# Designing a Minibinder against a Thioredoxin Family Protein

The target is a thioredoxin family protein from *Syntrophorhabdus aromaticivorans*, and the binder is a minibinder of 76 residues.

Target sequence: MKKAKKEDKPLILYFFTNYCPYCLAMDQDVLADRDIRTFLKNKAVYLRINADKRNDLTKFYSVRGYPTTSFLEPSGHRIIQIPGYIEKQDFRKVLAYATGKHYKTIGLMDFLKK

Starting binder sequence: GREEVKRKLKEKHGIEVLRFLDLKEAREKFKQLKPKYAAEVRYKGREYTAIVFEAKGKTRVAIFDGKRPIDTKRLN

Predicted structure:
């Protein structure tokens, strides 16, 4: 959070539980991908949040299902919050949407069509 | 059916079905998945519960140690 402001990088919060097969599937299919890992390391502040232990954060961000991925501006303002499994290609597009600041000029659904 | 699923699990992922389980009980224990098949399996030298389900138009299997999923695989 403070690091995201310093580096002018979006903050990406990945909410999961230890009892969530879809979370494990997304971890394996998407978040373990080497290109996505490298992108997250270099272009964003990426935090994994265990909802089993951080009920305060799930309440604060209104997380109601898992997985849920929240994309925030470096300031902490919400860009978009996406509940559910996100396929690798869509995840790449949402990453570009947030890091390229496209959300300032276009909605996500229109951006995904490009 | 069951025989095709058993074959796919073994051939694609080395998951050996030991016996299929009652789907009614599996649907109660794993409600969030909406199981299509449930089985006891041997996987990587240990026995687990496997739940076959659909997500995003694809068929998957989740391997459980008790309530905790330890692995997932695509079947198609």
């Amino acid at each position: 959070m403070k690091k995201a402001k310093k580096e002018d990088k979006p903050l990406i919060l990945y909410f999961f539980t230890n009892y969530c097969p879809y979370c494990l599937a997304m971890d394996q299919d998407v978040l373990a991908d080497r290109d996505i890992r490298t992108f997250l390391k270099n272009k964003a502040v990426y935090l994994r949040i265990n909802a089993d232990k951080r009920n305060d954060l799930t309440k604060f961000y209104s997380v109601r299902g898992y997985p849920t991925t929240s994309f925030l501006e470096p300031s902490g303002h919400r860009i978009i919050q996406i509940p559910g499994y996100i396929e690798k290609q869509d995840f790449r597009k949402v990453l570009a949407y947030a890091t390229g600041k496209h959300y300032k000029t276009i909605g996500l659904m229109d951006f995904l069509k490009k | 059916g069951r025989e095709e699923v058993k074959r796919k699990l073994k051939e694609k992922h080395g998951i050996e079905v030991l016996r299929f389980l009652d789907l009614k009980e599996a649907r109660e224990k794993f409600k969030q998945l909406k199981p299509k098949y449930a089985a006891e399996v041997r996987y990587k030298g240990r026995e687990y519960t496997a739940i076959v389900f659909e997500a995003k138009g694809k068929t998957r299997v989740a391997i459980f140690d008790g309530k905790r999923p330890i692995d997932t695989k695509r079947l198609n």

Nothing here was tested at the bench: the structures and the outcomes alike are computed predictions.

## 1. K67E

The first variant made one change to the starting design, K67E, in a binder loop. It is predicted to be harmless, leaving affinity about where it was, so the parent sequence stayed as it was. The parent had not been placed reliably against the target, so K67 had no contacts to compare. In the variant, E67 made only a slight contact with the target's Y19. The change reversed the side chain's charge, and so light a contact probably gave that reversal little to act on.

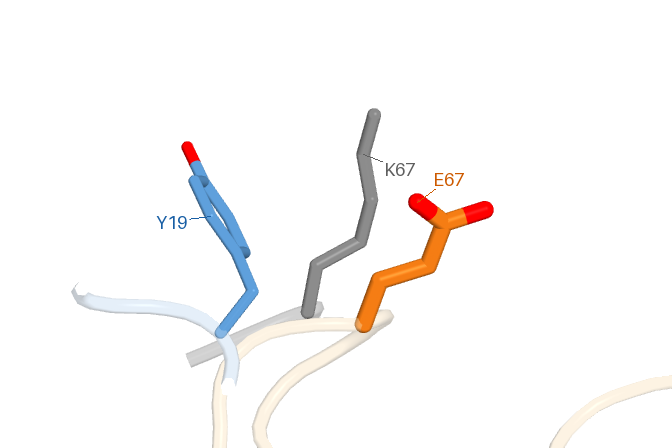
Close-up of K67E, with the old side chain in gray, the new one in orange and the target's Y19 in blue. These views use one predicted model apiece and draw its polar contacts as dashes; the text counts only contacts that most of the models share.

## 2. L33W, R60Y, P69R and I70L

Four changes were made together: L33W in a loop, R60Y in strand 4, and P69R and I70L in strand 5. The combination is predicted to be harmful, and none of it was kept. Neither the parent nor the variant was docked with confidence, so there are no contacts to explain the fall. The changes were varied in kind: a larger aromatic at 33, a lost positive charge at 60, a gained one at 69, and a swap between similar greasy side chains at 70. Since they were made as a set, the damage cannot be assigned to any one of them.

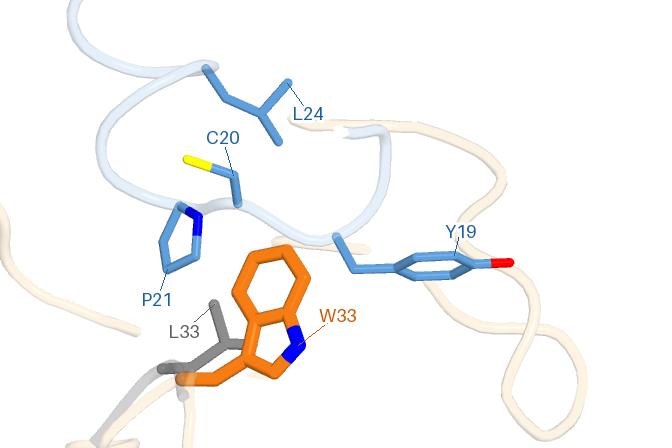
Close-up of L33W, with the target's Y19, C20, P21 and L24 drawn.

## 3. F53A

This variant carried a single change in strand 3, F53A. Predicted affinity falls, and the parent sequence kept its phenylalanine. The model gave no trustworthy placement for either version, so no contact can be named as lost. What is certain is the chemistry of the swap: a large aromatic side chain was cut back to a single methyl group. The likely cost is the loss of greasy surface at this position, though these structures cannot show where that surface was needed.

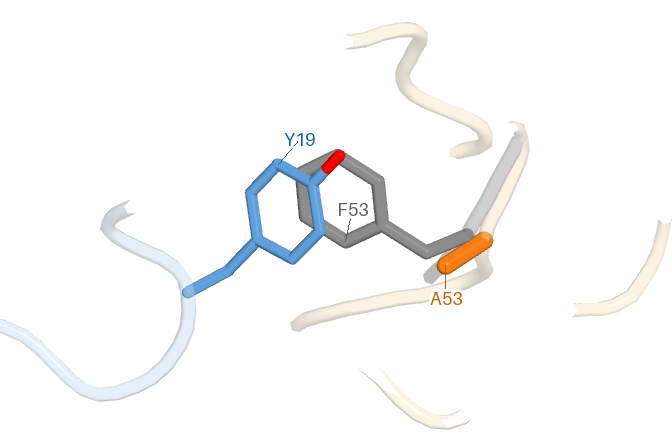
Close-up of F53A, with the target's Y19 drawn.

## 4. Q32E

Here Q32, a loop residue, became glutamate. The change is predicted to be tolerated, with no real gain or loss, and the parent sequence was left with Q32. The parent offered no reliable contacts for comparison, while E32 in the variant just reached the target's Y22. Glutamate is close to glutamine in size but carries a negative charge. That similarity in size may be why the swap made so little difference.

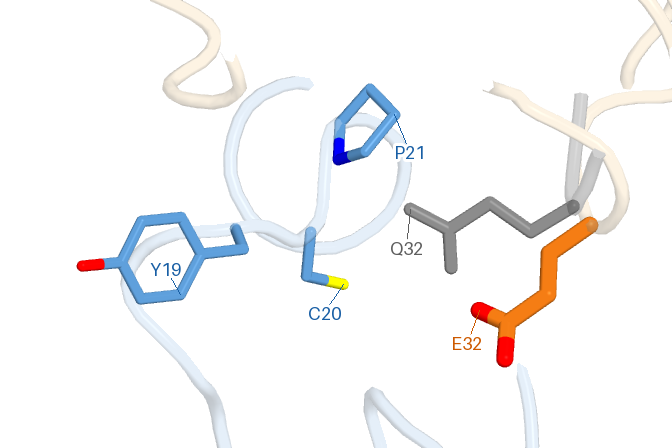
Close-up of Q32E, with the target's Y19, C20 and P21 drawn.

## 5. P69Y

The next variant changed P69, in strand 5, to tyrosine. It is predicted to be harmless, but no better than the parent sequence, so P69 remained. The new side chain did find a partner: Y69 rested against the target's L24, where the parent had shown no dependable contact. An aromatic ring against a leucine is reasonable chemistry. Even so, the contact brought no predicted gain, and the structures do not say what offset it.

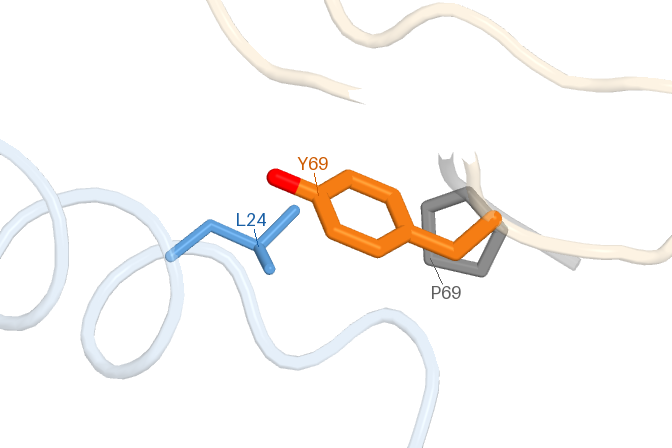
Close-up of P69Y, with the target's L24 drawn.

## 6. A55K

In strand 3, the small residue A55 was replaced by lysine. The change is predicted to be damaging, and the parent sequence kept its alanine. With neither version confidently positioned on the target, the contacts offer no explanation. Lysine is much longer than alanine and brings a positive charge, so the simplest inference is that this position has little use for bulk, charge or both.

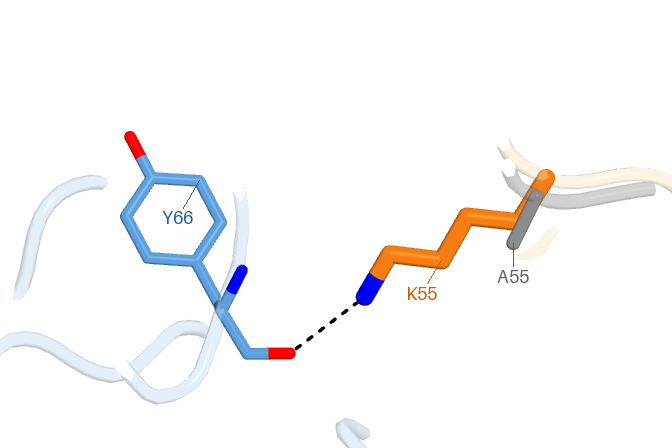
Close-up of A55K, with the target's Y66 drawn.

## 7. L33N

This variant returned to loop position 33, this time with one change alone, L33N. Predicted affinity falls, and L33 stayed in the parent sequence. Once more there was no reliable docked structure before or after, so no contacts can be compared. Asparagine is polar where leucine is greasy, and the loss of that greasy character is the probable reason for the decline.

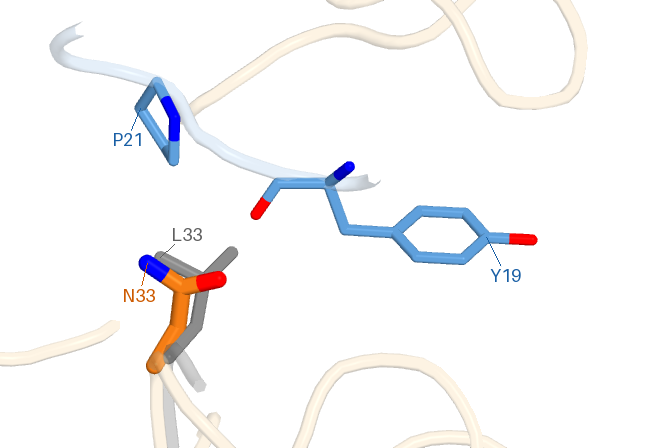
Close-up of L33N, with the target's Y19 and P21 drawn.

## 8. R68Y

One change was made in strand 5: R68Y. It is predicted to be advantageous, and it was carried forward into a new parent sequence. R68 had no reliable contacts in the old parent, whereas Y68 settled against the target's N18 and K53. The target's K53 is positively charged, as arginine is, so replacing R68 probably removed an unfavorable pairing of like charges while supplying an aromatic surface for contact. From here on, the parent had a confident placement, and contacts could be compared before and after.

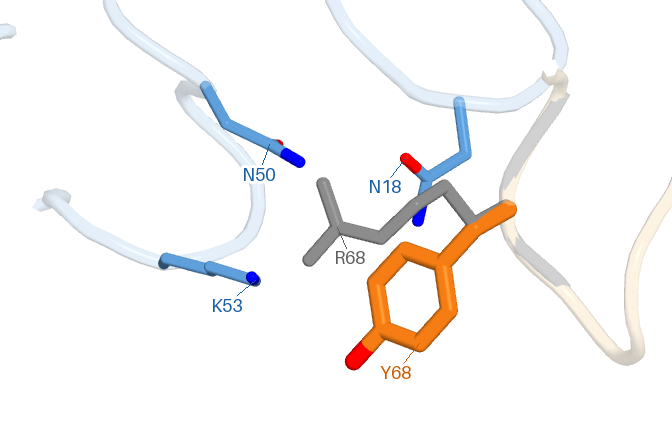
Close-up of R68Y, with the target's N18, N50 and K53 drawn.

## 9. K6E

K6E, in helix 1, was made on the parent that now contained Y68. Predicted affinity rises, and E6 joined the parent sequence. Yet neither K6 nor E6 held a steady contact with the target. The change reversed a charge away from the interface, and the contacts do not explain why that helped.

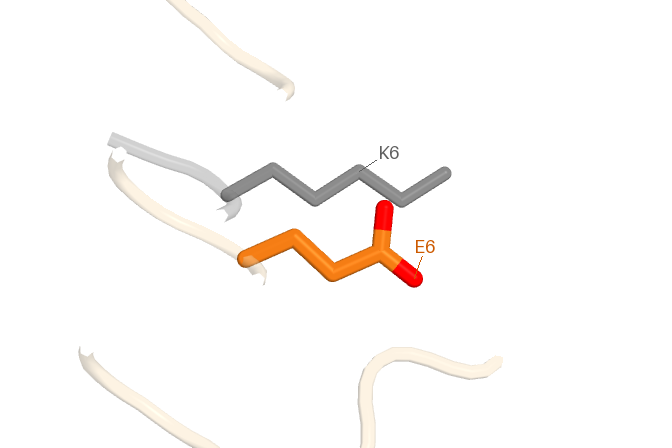
Close-up of K6E, with no target residue close enough to be drawn.

## 10. F64V

This variant shortened a strand 4 side chain, F64V. Made alone, it is predicted to be harmful, so the parent sequence retained F64. Both side chains lay against the target's Y19, but valine is smaller and has no ring, so it probably covered less of that tyrosine. Contacts shifted nearby as well. The backbone hydrogen bond of the binder's K67 moved from the target's N18 to its Y19, and K67 no longer packed against Y19. P69 gained a contact with Y19, while T72 lost one with the target's L24.

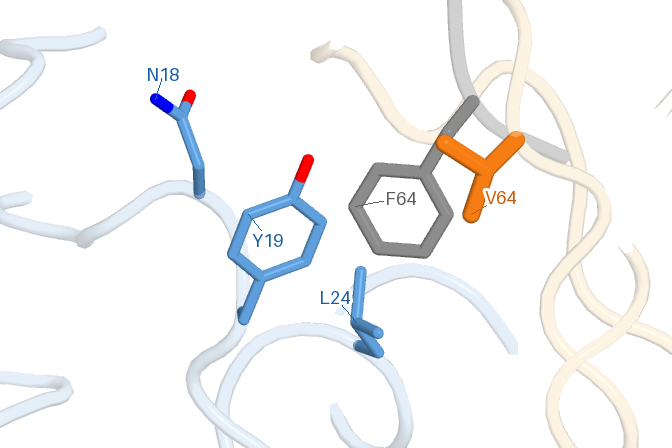
Close-up of F64V, with the target's N18, Y19 and L24 drawn.

## 11. Q32K

Loop position 32 was tried again, now as lysine. Q32K is predicted to be severely damaging, and Q32 stayed in the parent sequence. The listed contact did not change: glutamine and lysine both lay against the target's Y19. Contacts therefore do not account for so large a fall. The clearest difference is the added positive charge, which may be poorly suited to this spot.

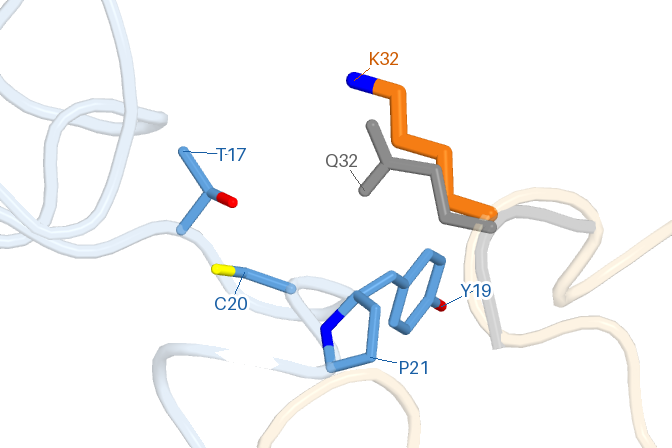
Close-up of Q32K, with the target's T17, Y19, C20 and P21 drawn.

## 12. F30Y, Q32E, F64V and R74Y

Four changes were combined: F30Y and Q32E in a loop, F64V in strand 4, and R74Y in strand 5. Together they are predicted to be helpful, and all four entered the parent sequence. Y30, E32 and V64 kept the contacts with the target's Y19 that their predecessors had made. At position 74, tyrosine still packed against the target's Q28 and added a hydrogen bond to its D29. That bond is a plausible contributor, since tyrosine pairs a ring with a polar hydroxyl. The shifts around K67, P69 and T72 seen with F64V alone appeared here too. Because the four changes came as a group, none can be credited with the gain, and F64V had been harmful by itself.

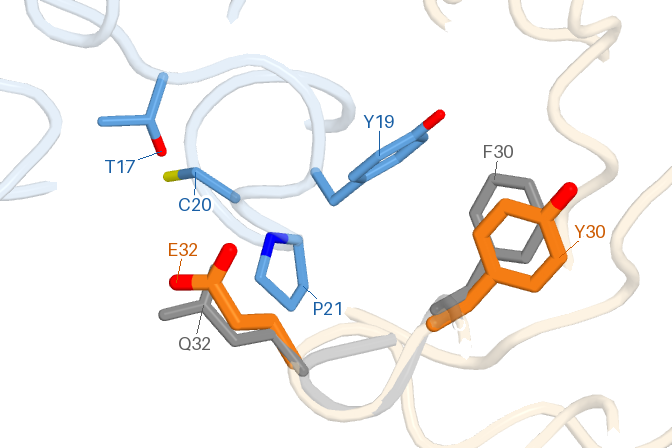
Close-up of Q32E and F30Y, with the target's T17, Y19, C20 and P21 drawn.

## 13. Y37H and K67E

Two changes were made at once, Y37H in strand 2 and K67E in a loop. The pair is predicted to be advantageous, and both were carried forward. Position 37 had no steady contact with the target in either form. At position 67, the hydrogen bond to the target's Y19 came from the binder's backbone, and it survived the swap from lysine to glutamate. The contacts thus leave the gain unexplained, and it cannot be divided between the two changes.

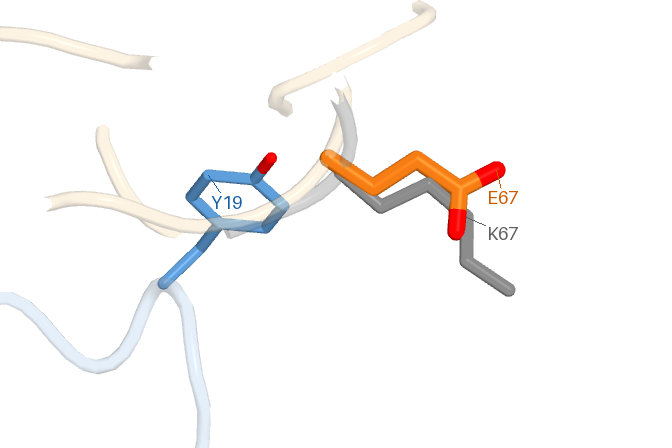
Close-up of K67E, with the target's Y19 drawn.

## 14. G66I

The loop residue G66 was changed to isoleucine. Predicted affinity falls, and the parent sequence kept its glycine. G66 had grazed the target's Y19, and I66 had no steady contact at all. Isoleucine is far bulkier than glycine, so the larger side chain probably did not fit well in this part of the loop.

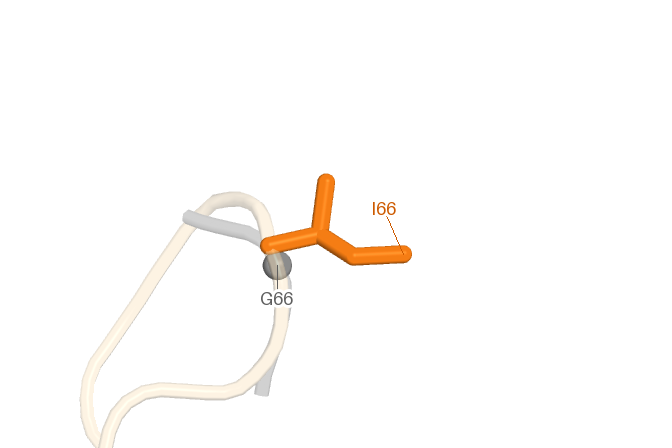
Close-up of G66I, with no target residue close enough to be drawn.

## 15. Y30I

This variant changed Y30, in a loop, to isoleucine. It is predicted to be severely harmful, and Y30 stayed in the parent sequence. Y30 had packed against the target's Y19, as F30 did before it. With isoleucine, the model could no longer place the binder reliably. Isoleucine is greasy but has no ring, which suggests that an aromatic side chain matters here.

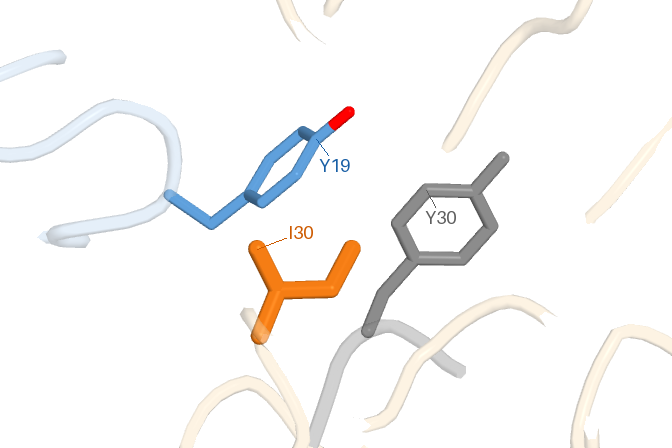
Close-up of Y30I, with the target's Y19 drawn.

## 16. R60P, V64A, E67G and K73R

Four changes were made together: R60P and V64A in strand 4, E67G in a loop, and K73R in strand 5. The set is predicted to be severely damaging, and the parent sequence was left unchanged. In that parent, R60 lay against the target's A25, hydrogen-bonded to its Q28 and formed a salt bridge with its D29. V64 packed on Y19, E67 gave its backbone hydrogen bond to Y19, and K73 lightly met Q28. The variant had no dependable placement. Proline cannot replace arginine's positive charge, so the lost salt bridge is a likely part of the harm, but the four changes cannot be separated.

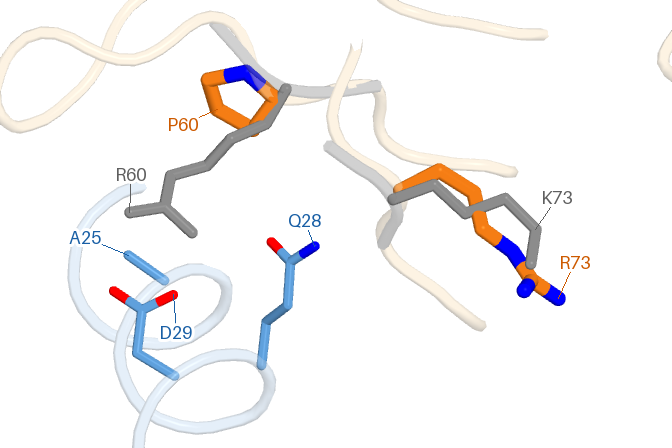
Close-up of R60P and K73R, with the target's A25, Q28 and D29 drawn.

## The best design

The best design overall was the parent sequence formed by Y37H and K67E, which also held R68Y, K6E, F30Y, Q32E, F64V and R74Y. Its predicted affinity is far better than that of the starting design, and its placement on the target is confident.

Final binder sequence: GREEVERKLKEKHGIEVLRFLDLKEAREKYKELKPKHAAEVRYKGREYTAIVFEAKGKTRVAIVDGEYPIDTKYLN

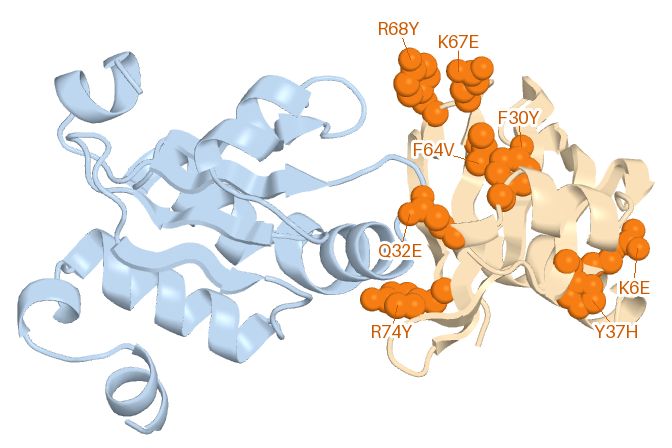
The whole final complex, with the target in pale blue, the binder in pale orange, and the side chains that differ from the start as orange spheres.

## What this target wants from a binder

The predictions favor a binder that surrounds the target's Y19 with greasy and aromatic side chains. Position 30 should be aromatic: phenylalanine and tyrosine both served, while isoleucine was severely harmful. Position 33, which meets the target's Y19 and P21 in the final complex, favors leucine over asparagine. Tryptophan there was tried only within a harmful group. F53 reaches the target's P21 and L24, and should not be cut down to alanine. Position 64 is less settled, since valine was harmful alone yet part of a helpful set.

Small residues have their place too. A55 sits against the target's P21 and Y22, where lysine was damaging, and G66 is better left as glycine than enlarged to isoleucine. P69 touches N18, Y19 and L24 of the target; tyrosine was tolerated there without benefit.

Charge needs care. Near the target's K53, tyrosine at position 68 was better than arginine. At position 32, glutamine or glutamate is the safer choice, and lysine is the one to avoid. Toward the target's D29, R60 offers a matching positive charge and is worth keeping, though its replacements were tested only in groups. Y74 adds a hydrogen bond to D29, also without a test of its own. Position 67 works through its backbone, and glutamate is acceptable there. Finally, K6E helped without touching the target, a reminder that contacts do not explain every predicted gain.